# Antibody mutations against an S-layer homology domain-containing protein

The target is an S-layer homology domain-containing protein from Anaerophilus nitritogenes.

Target sequence: SGRSATVFDPNGNITREEMATIIGKVLTQKGKEKANVNELERFSDKINIAPWADENVSLCVKEKIINGMPDNTLMPKQNANRAQGAVMLYKLYQSIQ

Starting antibody, numbered sequentially along each chain: VH: QVQLVQSGAEVKKPGSSVKVSCKASGGTDSLDQISWVRQAPGQGLEWMGWIQPSEMMTNYAQKFQGRVIITADESSNTAYMELNSLKSEDTAVYYCAKPSRTYKDPSTGRYFLTYDIWGQGTMVTVSS VL: DIVLTQTPLSLPVSLGDQASISCRSSQSVVLSNGIGLLHWYLQKPGQSPKLLIYKISDRFSGVPDRFSGSGSGTDFTLKISRVEAEDLGVYFCSQRGEGHTLTFGAGTKLELK

Predicted structure:
Amino acid sequence: SGRSATVFDPNGNITREEMATIIGKVLTQKGKEKANVNELERFSDKINIAPWADENVSLCVKEKIINGMPDNTLMPKQNANRAQGAVMLYKLYQSIQ
Amino acid sequence: QVQLVQSGAEVKKPGSSVKVSCKASGGTDSLDQISWVRQAPGQGLEWMGWIQPSEMMTNYAQKFQGRVIITADESSNTAYMELNSLKSEDTAVYYCAKPSRTYKDPSTGRYFLTYDIWGQGTMVTVSS
Amino acid sequence: DIVLTQTPLSLPVSLGDQASISCRSSQSVVLSNGIGLLHWYLQKPGQSPKLLIYKISDRFSGVPDRFSGSGSGTDFTLKISRVEAEDLGVYFCSQRGEGHTLTFGAGTKLELK
Repeated sequence: SGRSATVFDPNGNITREEMATIIGKVLTQKGKEKANVNELERFSDKINIAPWADENVSLCVKEKIINGMPDNTLMPKQNANRAQGAVMLYKLYQSIQ
Repeated sequence: QVQLVQSGAEVKKPGSSVKVSCKASGGTDSLDQISWVRQAPGQGLEWMGWIQPSEMMTNYAQKFQGRVIITADESSNTAYMELNSLKSEDTAVYYCAKPSRTYKDPSTGRYFLTYDIWGQGTMVTVSS
Repeated sequence: DIVLTQTPLSLPVSLGDQASISCRSSQSVVLSNGIGLLHWYLQKPGQSPKLLIYKISDRFSGVPDRFSGSGSGTDFTLKISRVEAEDLGVYFCSQRGEGHTLTFGAGTKLELK
């Protein structure tokens, strides 16, 4: 799709679902096929994922960039820290090789 | 069968920092969802935060935001809790705790976490 | 934030007595799917806490059957049918909230009269 980047938070915070959306768009640009939202079925908090993020979060799960917590929660609204962002970008790089 | 072994007692001056280690051994190699909990003398248990190394996530109790840093070194199977700008009120025993891998509720099919594995505790005394 | 309120804070007993400890949460700890996230710990003097009861009423491995947990909604109870010396210590109720935060009651000290 032609959706623009995630909404900018001028106070500097980005959520896990927002970061996953950025990563998912890059994966799609690099030729990865879109994932089915059924990739999210095991996560008990999937209802908390914004509808605009469903597809790209699903793709990040399919590509193992996001794996979730031991209780099968994804925590999509949790703020992502800089270290988490860097690891996700590294995983993205590995996925598109 | 998993054990958590913590570093030894420490005496610190106000304004300094402490870093307590928690080594997991004897079973699973996952440090996911290790929590840090402290107990001031004669008082109850107070959760400080958890770490999820597999997702590079931390979550800190609001009271400790900005002062606590929880990290993990997966190569040594050790988690750390660093508390900065120490005050006398930070005198406490600090515990690490780990949930069992998972529990699944057979009636709902959902998983939940139960903290059943605790370290022996590390006494940190903050005094001049 | 969920607040867990325990009563009593101190419970003097004689060995062999029945003991009952209450934990009240400021909001429900039972998820819409029926999972109760209310747990009980015992901390004996000089020791780290040990899990006693999880999911409101399930005894953890090795816990004697004289311990029982019950409750629903916001009100929960731990009972000890016949107190033994090894049961002395501080009992904490606990729950896991939003963001996987961990909350404890203030504790109930079970002690000899």

All structures and binding effects here are model predictions, and experiments might show otherwise.

## Heavy F112Y and light H100Y

What happens when tyrosine enters both third loops? The candidate ranks far lower than the starting design, which remains the reference. Originally, light H100 in CDR-L3 rests against target M69 and M75 and hydrogen-bonds to target D71, while heavy F112 in CDR-H3 only grazes D71. The mutant cannot be placed reliably on the target, and neither mutation can be singled out as the cause.

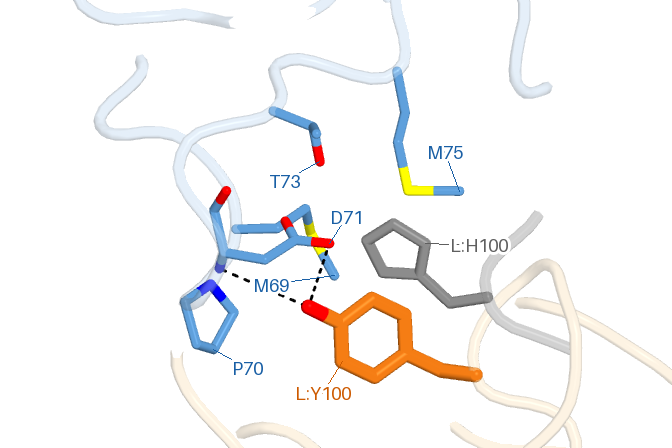
Light H100Y near target M69, D71 and M75, with the old side chain gray, the new one orange and target residues blue. Each close-up shows one of several predicted models, with close polar atoms joined by dashes; the text follows the consensus of the predictions, so the two can differ.

## Heavy N59Y

Does an aromatic ring suit this CDR-H2 position? It is predicted to be harmless, with no real gain, so the reference stays. Heavy N59 hardly reaches target Q78, whereas tyrosine lies against target M75. Meanwhile heavy R110 loses target S44 and heavy L113 loses target D71, which may offset the new contact.

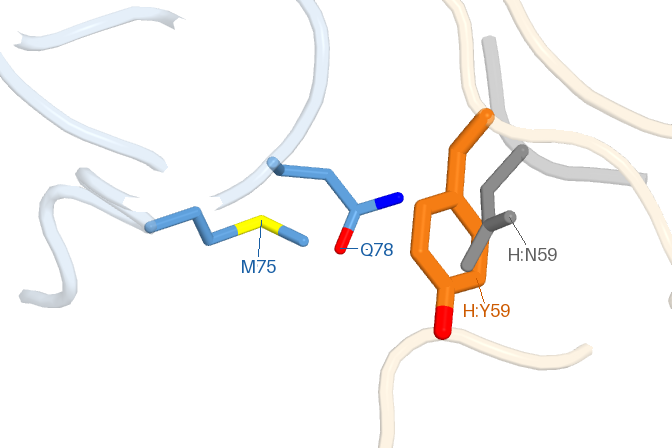
Heavy N59Y beside target M75 and Q78.

## Heavy E55G and Y111T

Can two contacting side chains be made smaller? The pair is predicted to be very damaging and is dropped. In the reference, heavy E55 in CDR-H2 forms a salt bridge with target R16 and hydrogen-bonds to the backbone of target N67 and G68. Heavy Y111 in CDR-H3 leans on target D71 and N72. The mutations remove both a charge and a ring, and no dependable binding pose emerges. Either loss could be responsible.

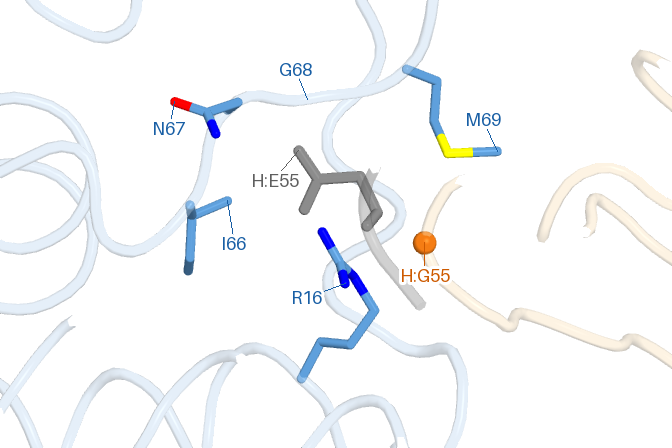
Heavy E55G with target R16 and the stretch from I66 to M69.

## Heavy W50H and E55L

How does CDR-H2 fare with a smaller ring and no acid at position 55? The modelled interaction gets much weaker, and the reference is kept. Heavy W50 normally covers target M69 and M75, whose flexible, sulfur-containing side chains suit a broad aromatic face. Histidine offers less surface, and leucine cannot replace the salt bridge from heavy E55 to target R16. The pose becomes uncertain, and the two effects cannot be separated.

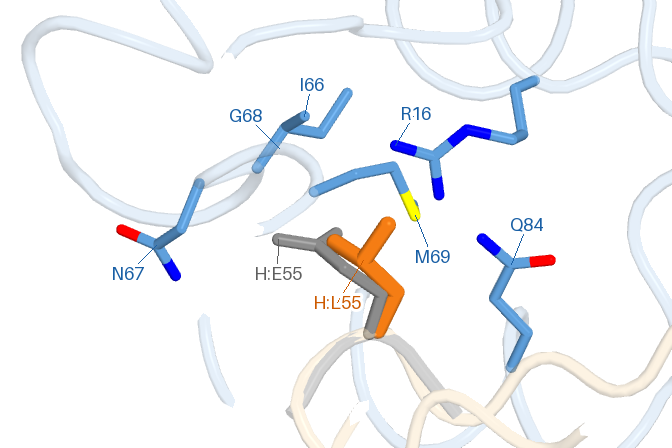
Heavy E55L, overlaid on the earlier design's pose, near target R16, N67 and G68.

## Light G99I

What does adding a side chain in CDR-L3 do? It is predicted to be helpful, and this candidate becomes the reference. Light G99 makes only glancing contact with target M75, but isoleucine settles against both M75 and target Q78. Covering the methionine with a hydrophobic group probably outweighs the contacts lost between heavy Y111 and target N72 and between heavy L113 and target D71.

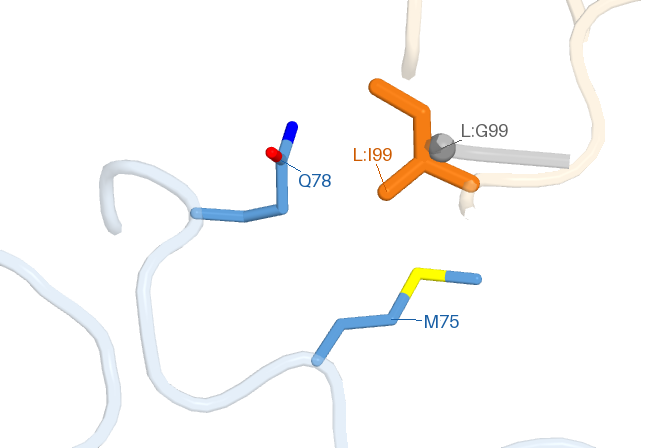
Light G99I beside target M75 and Q78.

## Heavy Q33L

What about a hydrophobic residue in CDR-H1? The mutation is predicted to be tolerated, ranking about level, and is not adopted. Heavy Q33 has no lasting target contact, while leucine reaches target M69. Other contacts appear, including heavy D32 with target P70, but heavy E55 and M57 both lose M69, and light I99 loses target Q78. Contacts seem to be redistributed with little net benefit.

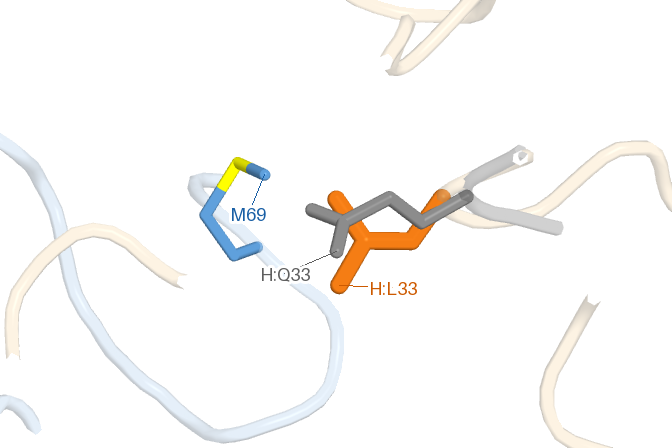
Heavy Q33L next to target M69.

## Heavy E55N

Can a neutral polar residue stand in for the glutamate? This candidate ranks far lower, so heavy E55 stays. The shorter asparagine keeps a hydrogen bond to the backbone of target G68 but loses the one to target N67 and the salt bridge to target R16. New hydrogen bonds elsewhere, such as heavy Q52 to G68, do not make up the difference. As the only mutation here, it suggests that the charge and reach of glutamate matter.

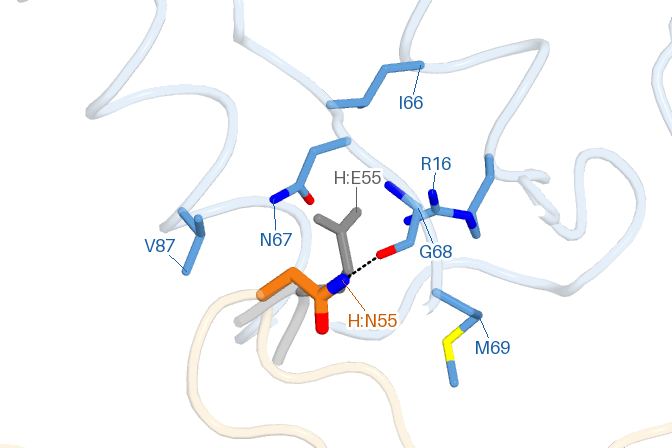
Heavy E55N with target R16, N67 and G68.

## Heavy E55Y

Does a longer, aromatic side chain work at the same site? Tyrosine is predicted to be severely harmful, leaving the reference unchanged. Its hydroxyl can form hydrogen bonds, but it lacks the charge with which heavy E55 pairs with target R16. The ring may also crowd the target backbone at N67 and G68, although no trustworthy pose is available to check this.

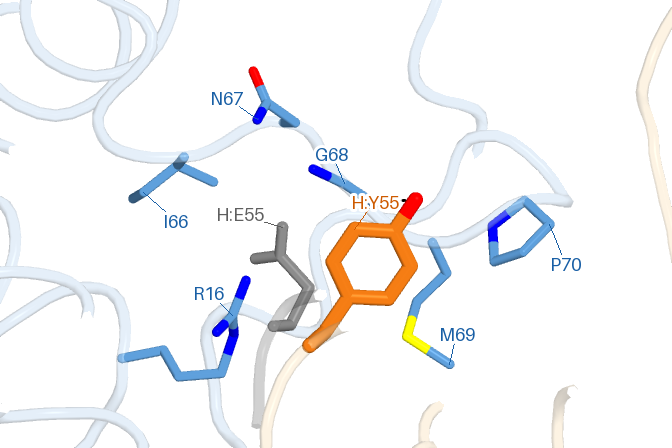
Heavy E55Y near target R16 and the stretch from I66 to P70.

## Light H100L

Would a purely hydrophobic residue suit this spot by the target's methionines? The modelled interaction becomes much weaker, and the mutation is discarded. Leucine keeps the histidine's contacts with target M69 and M75 and adds target P70, but it cannot hydrogen-bond to target D71. The likely lesson is that light position 100 needs a polar group for that aspartate as well as surface for packing.

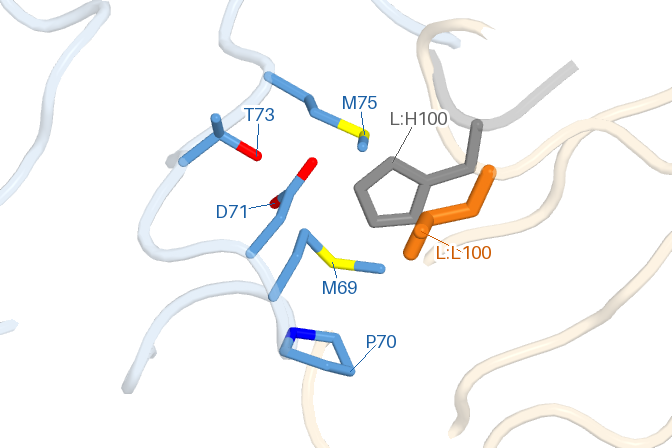
Light H100L among target M69, P70, D71 and M75.

## Heavy T58P

How does CDR-H2 respond to a proline? It is predicted to be highly damaging, and the reference stands. Heavy T58 only brushes target N81, yet the mutant has no reliable pose. That slight contact does not explain the result. Proline restricts the backbone and removes its NH, so it may distort the segment carrying heavy E55, M56 and M57.

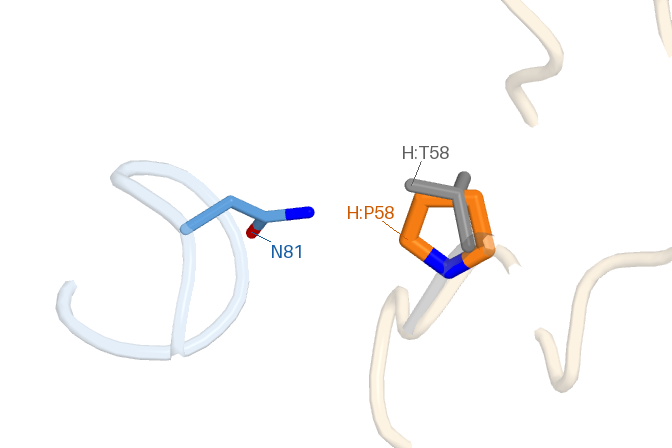
Heavy T58P beside target N81.

## Heavy M56I

Can a branched side chain replace this CDR-H2 methionine? The swap is predicted to be harmless but no improvement, so methionine is retained. Both residues make a backbone hydrogen bond to target N81 and sit against A83 and V87 on a target helix. Isoleucine also touches target Q84, which heavy M57 gives up. This small hydrophobic patch appears to accept either shape.

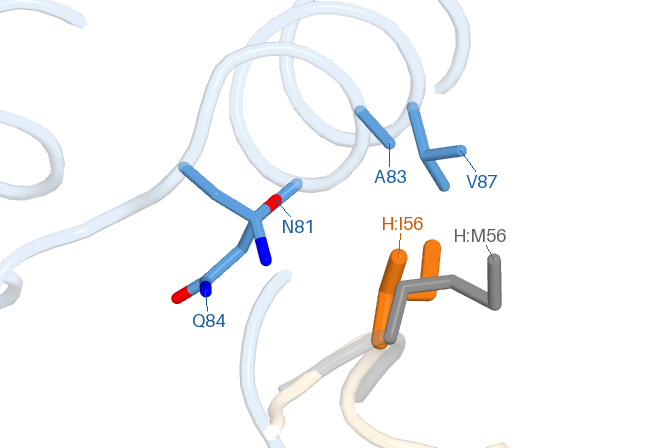
Heavy M56I with target N81, A83, Q84 and V87.

## Heavy T58R

What does a long, positive side chain do at position 58? The candidate ranks lower and is set aside. Like threonine, arginine only skims target N81, now along with target A83, and it finds no salt bridge. Light I99 also loses target M75. Taken with the proline result, this suggests that a small residue with an ordinary backbone fits best here.

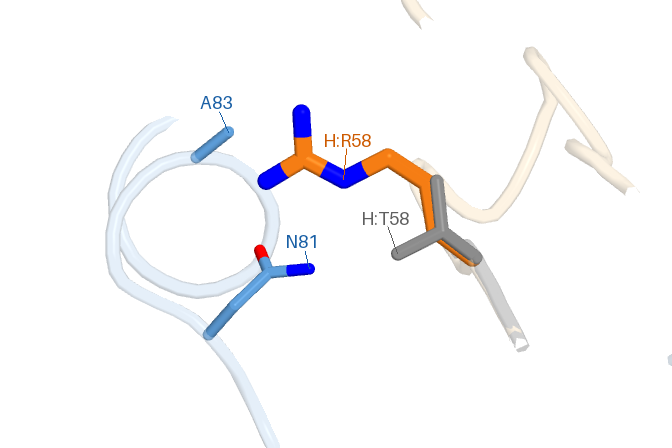
Heavy T58R near target N81 and A83.

## Heavy R110P

Does CDR-H3 accept a proline in place of arginine? The mutation is predicted to be very harmful and is not kept. Heavy R110 lies against target S44, and with proline the complex can no longer be modelled with confidence. The N59Y candidate loses that same contact without penalty, so a change in loop shape is the more plausible cause.

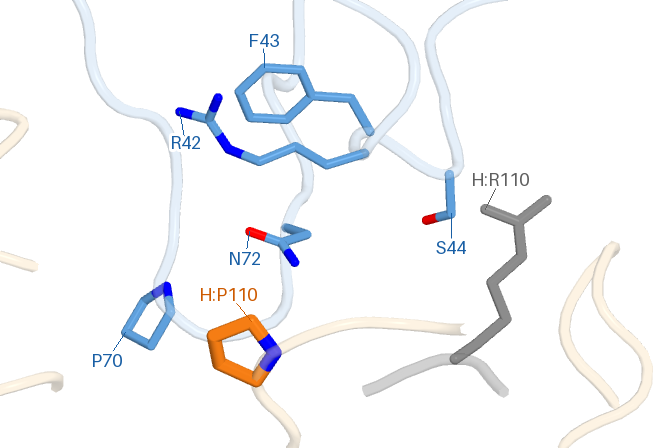
Heavy R110P, overlaid on the earlier design's pose, near target F43, S44 and N72.

## Heavy Q33L and light H100Y

What happens when these two previously tried mutations meet? Together they are predicted to be advantageous, and both enter the reference. Heavy L33 touches target M69 and P70, where glutamine had no steady partner. Light Y100 preserves the histidine's packing on target M69 and M75 and its hydrogen bond to target D71, and adds a hydrogen bond to target T73. Heavy D32, T102 and L113 also gain contacts at target P70 or D71, while heavy M57 loses target M69 and Q78.

Q33L alone makes little difference on the same reference, so the gain probably comes from the tyrosine or from the pairing. Unlike leucine at light position 100, tyrosine supplies both a ring and a hydrogen-bond donor. Its poor showing in the first candidate may therefore reflect heavy F112Y, or the absence of heavy L33 and light I99.

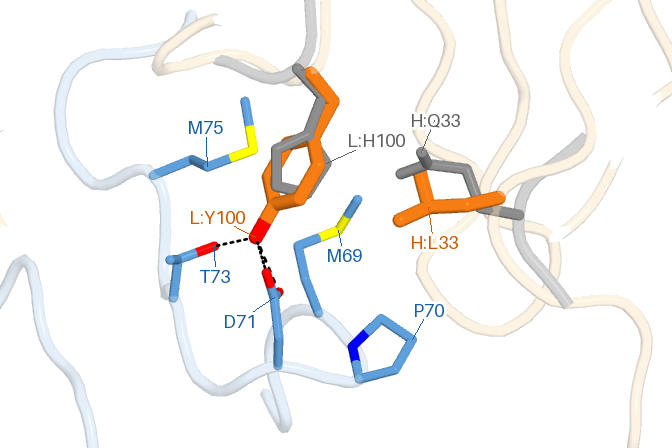
Light H100Y and heavy Q33L around target M69, P70, D71, T73 and M75.

## Heavy E55R

What if the charge at position 55 is reversed? The modelled interaction weakens sharply, so the reference keeps its glutamate. Heavy E55 pairs with target R16 and hydrogen-bonds to the backbone of target N67, while the arginine mutant finds no convincing pose. Repulsion from R16 is plausible, but the neutral replacements also fare badly, so losing the acid may be enough.

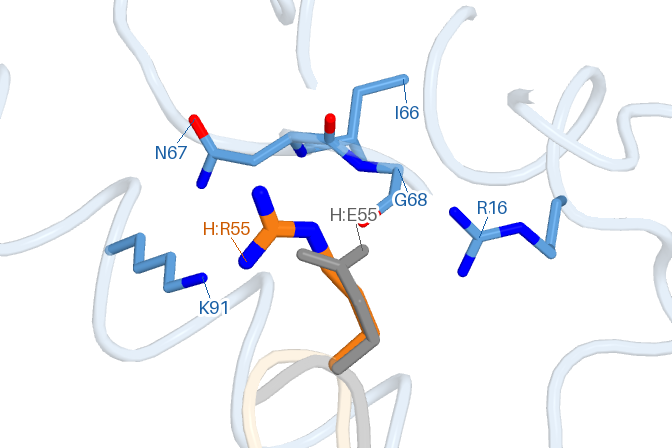
Heavy E55R, overlaid on the earlier design's pose, near target R16, N67 and K91.

## Heavy T102P

How does proline fare earlier in CDR-H3? It is predicted to be tolerated, with essentially no change in rank, and is not carried forward. Heavy T102 rests on target P70 and D71, whereas proline keeps only a faint contact with P70. These contacts seem to contribute little, and the backbone here apparently accommodates the ring.

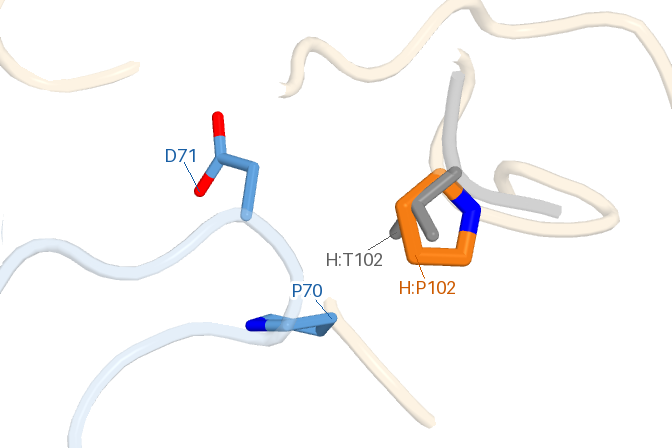
Heavy T102P beside target P70 and D71.

## Heavy I34V

Does trimming one carbon from a CDR-H1 residue matter? The candidate ranks higher and becomes the reference. Neither isoleucine nor valine contacts the target steadily, so direct contacts cannot explain the gain. Heavy Q52 acquires a hydrogen bond to the backbone of target G68, heavy M57 regains target M69, and heavy E55 shifts its packing from target N67 and G68 to I66. Altered packing inside the antibody may reposition CDR-H2.

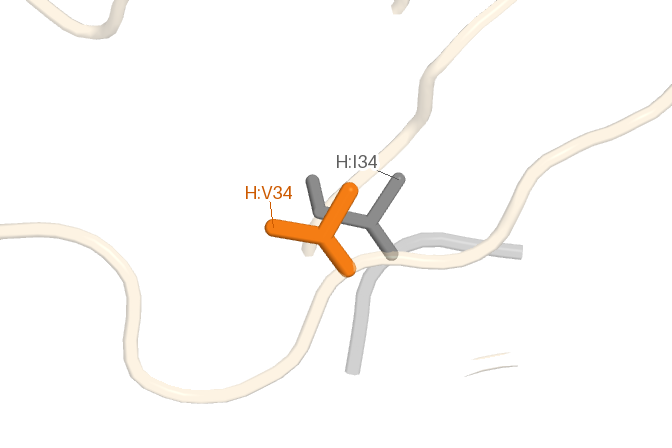
Heavy I34V, with no target residue close enough to be drawn.

## The resulting design

The best design carries heavy Q33L and I34V with light G99I and H100Y. It ranks far higher than the start, and its interface is predicted with confidence.

Final sequence: VH: QVQLVQSGAEVKKPGSSVKVSCKASGGTDSLDLVSWVRQAPGQGLEWMGWIQPSEMMTNYAQKFQGRVIITADESSNTAYMELNSLKSEDTAVYYCAKPSRTYKDPSTGRYFLTYDIWGQGTMVTVSS VL: DIVLTQTPLSLPVSLGDQASISCRSSQSVVLSNGIGLLHWYLQKPGQSPKLLIYKISDRFSGVPDRFSGSGSGTDFTLKISRVEAEDLGVYFCSQRGEIYTLTFGAGTKLELK

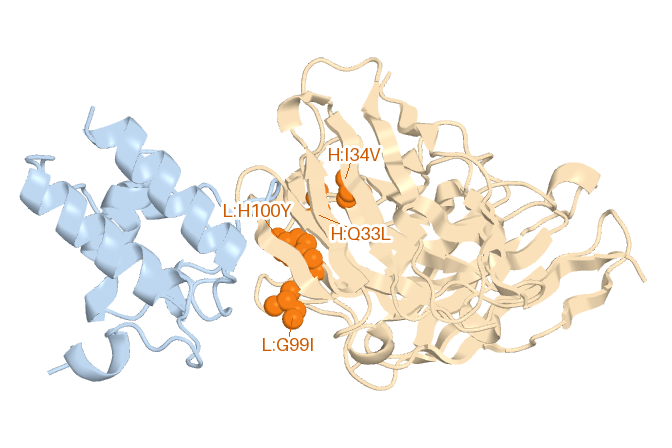
The whole final complex, with the target pale blue, the antibody pale orange and side chains that differ from the start as orange spheres.

## What this target wants from a binder

The predictions favor an acid facing target R16 and the backbone of N67 and G68. Glutamate at heavy position 55 fills that role, and every candidate that replaces it ranks far lower.

They also favor hydrophobic cover over target M69, P70 and M75, shared by heavy L33, W50 and M57 and light I99 and Y100. At light position 100, the preferred side chain is a ring that can also hydrogen-bond to target D71, with tyrosine reaching target T73 too. In the final model, light R96 adds a salt bridge to D71, though no mutation tests it. Target A83 and V87 accept either methionine or isoleucine at heavy position 56, and valine is favored over isoleucine at heavy position 34, probably for indirect reasons.

The predictions argue against removing the heavy E55 charge, putting a purely hydrophobic residue at light position 100, replacing heavy T58 with arginine, or placing proline at heavy position 58 or 110. Extra packing alone does not guarantee stronger predicted binding, especially when it costs a polar contact.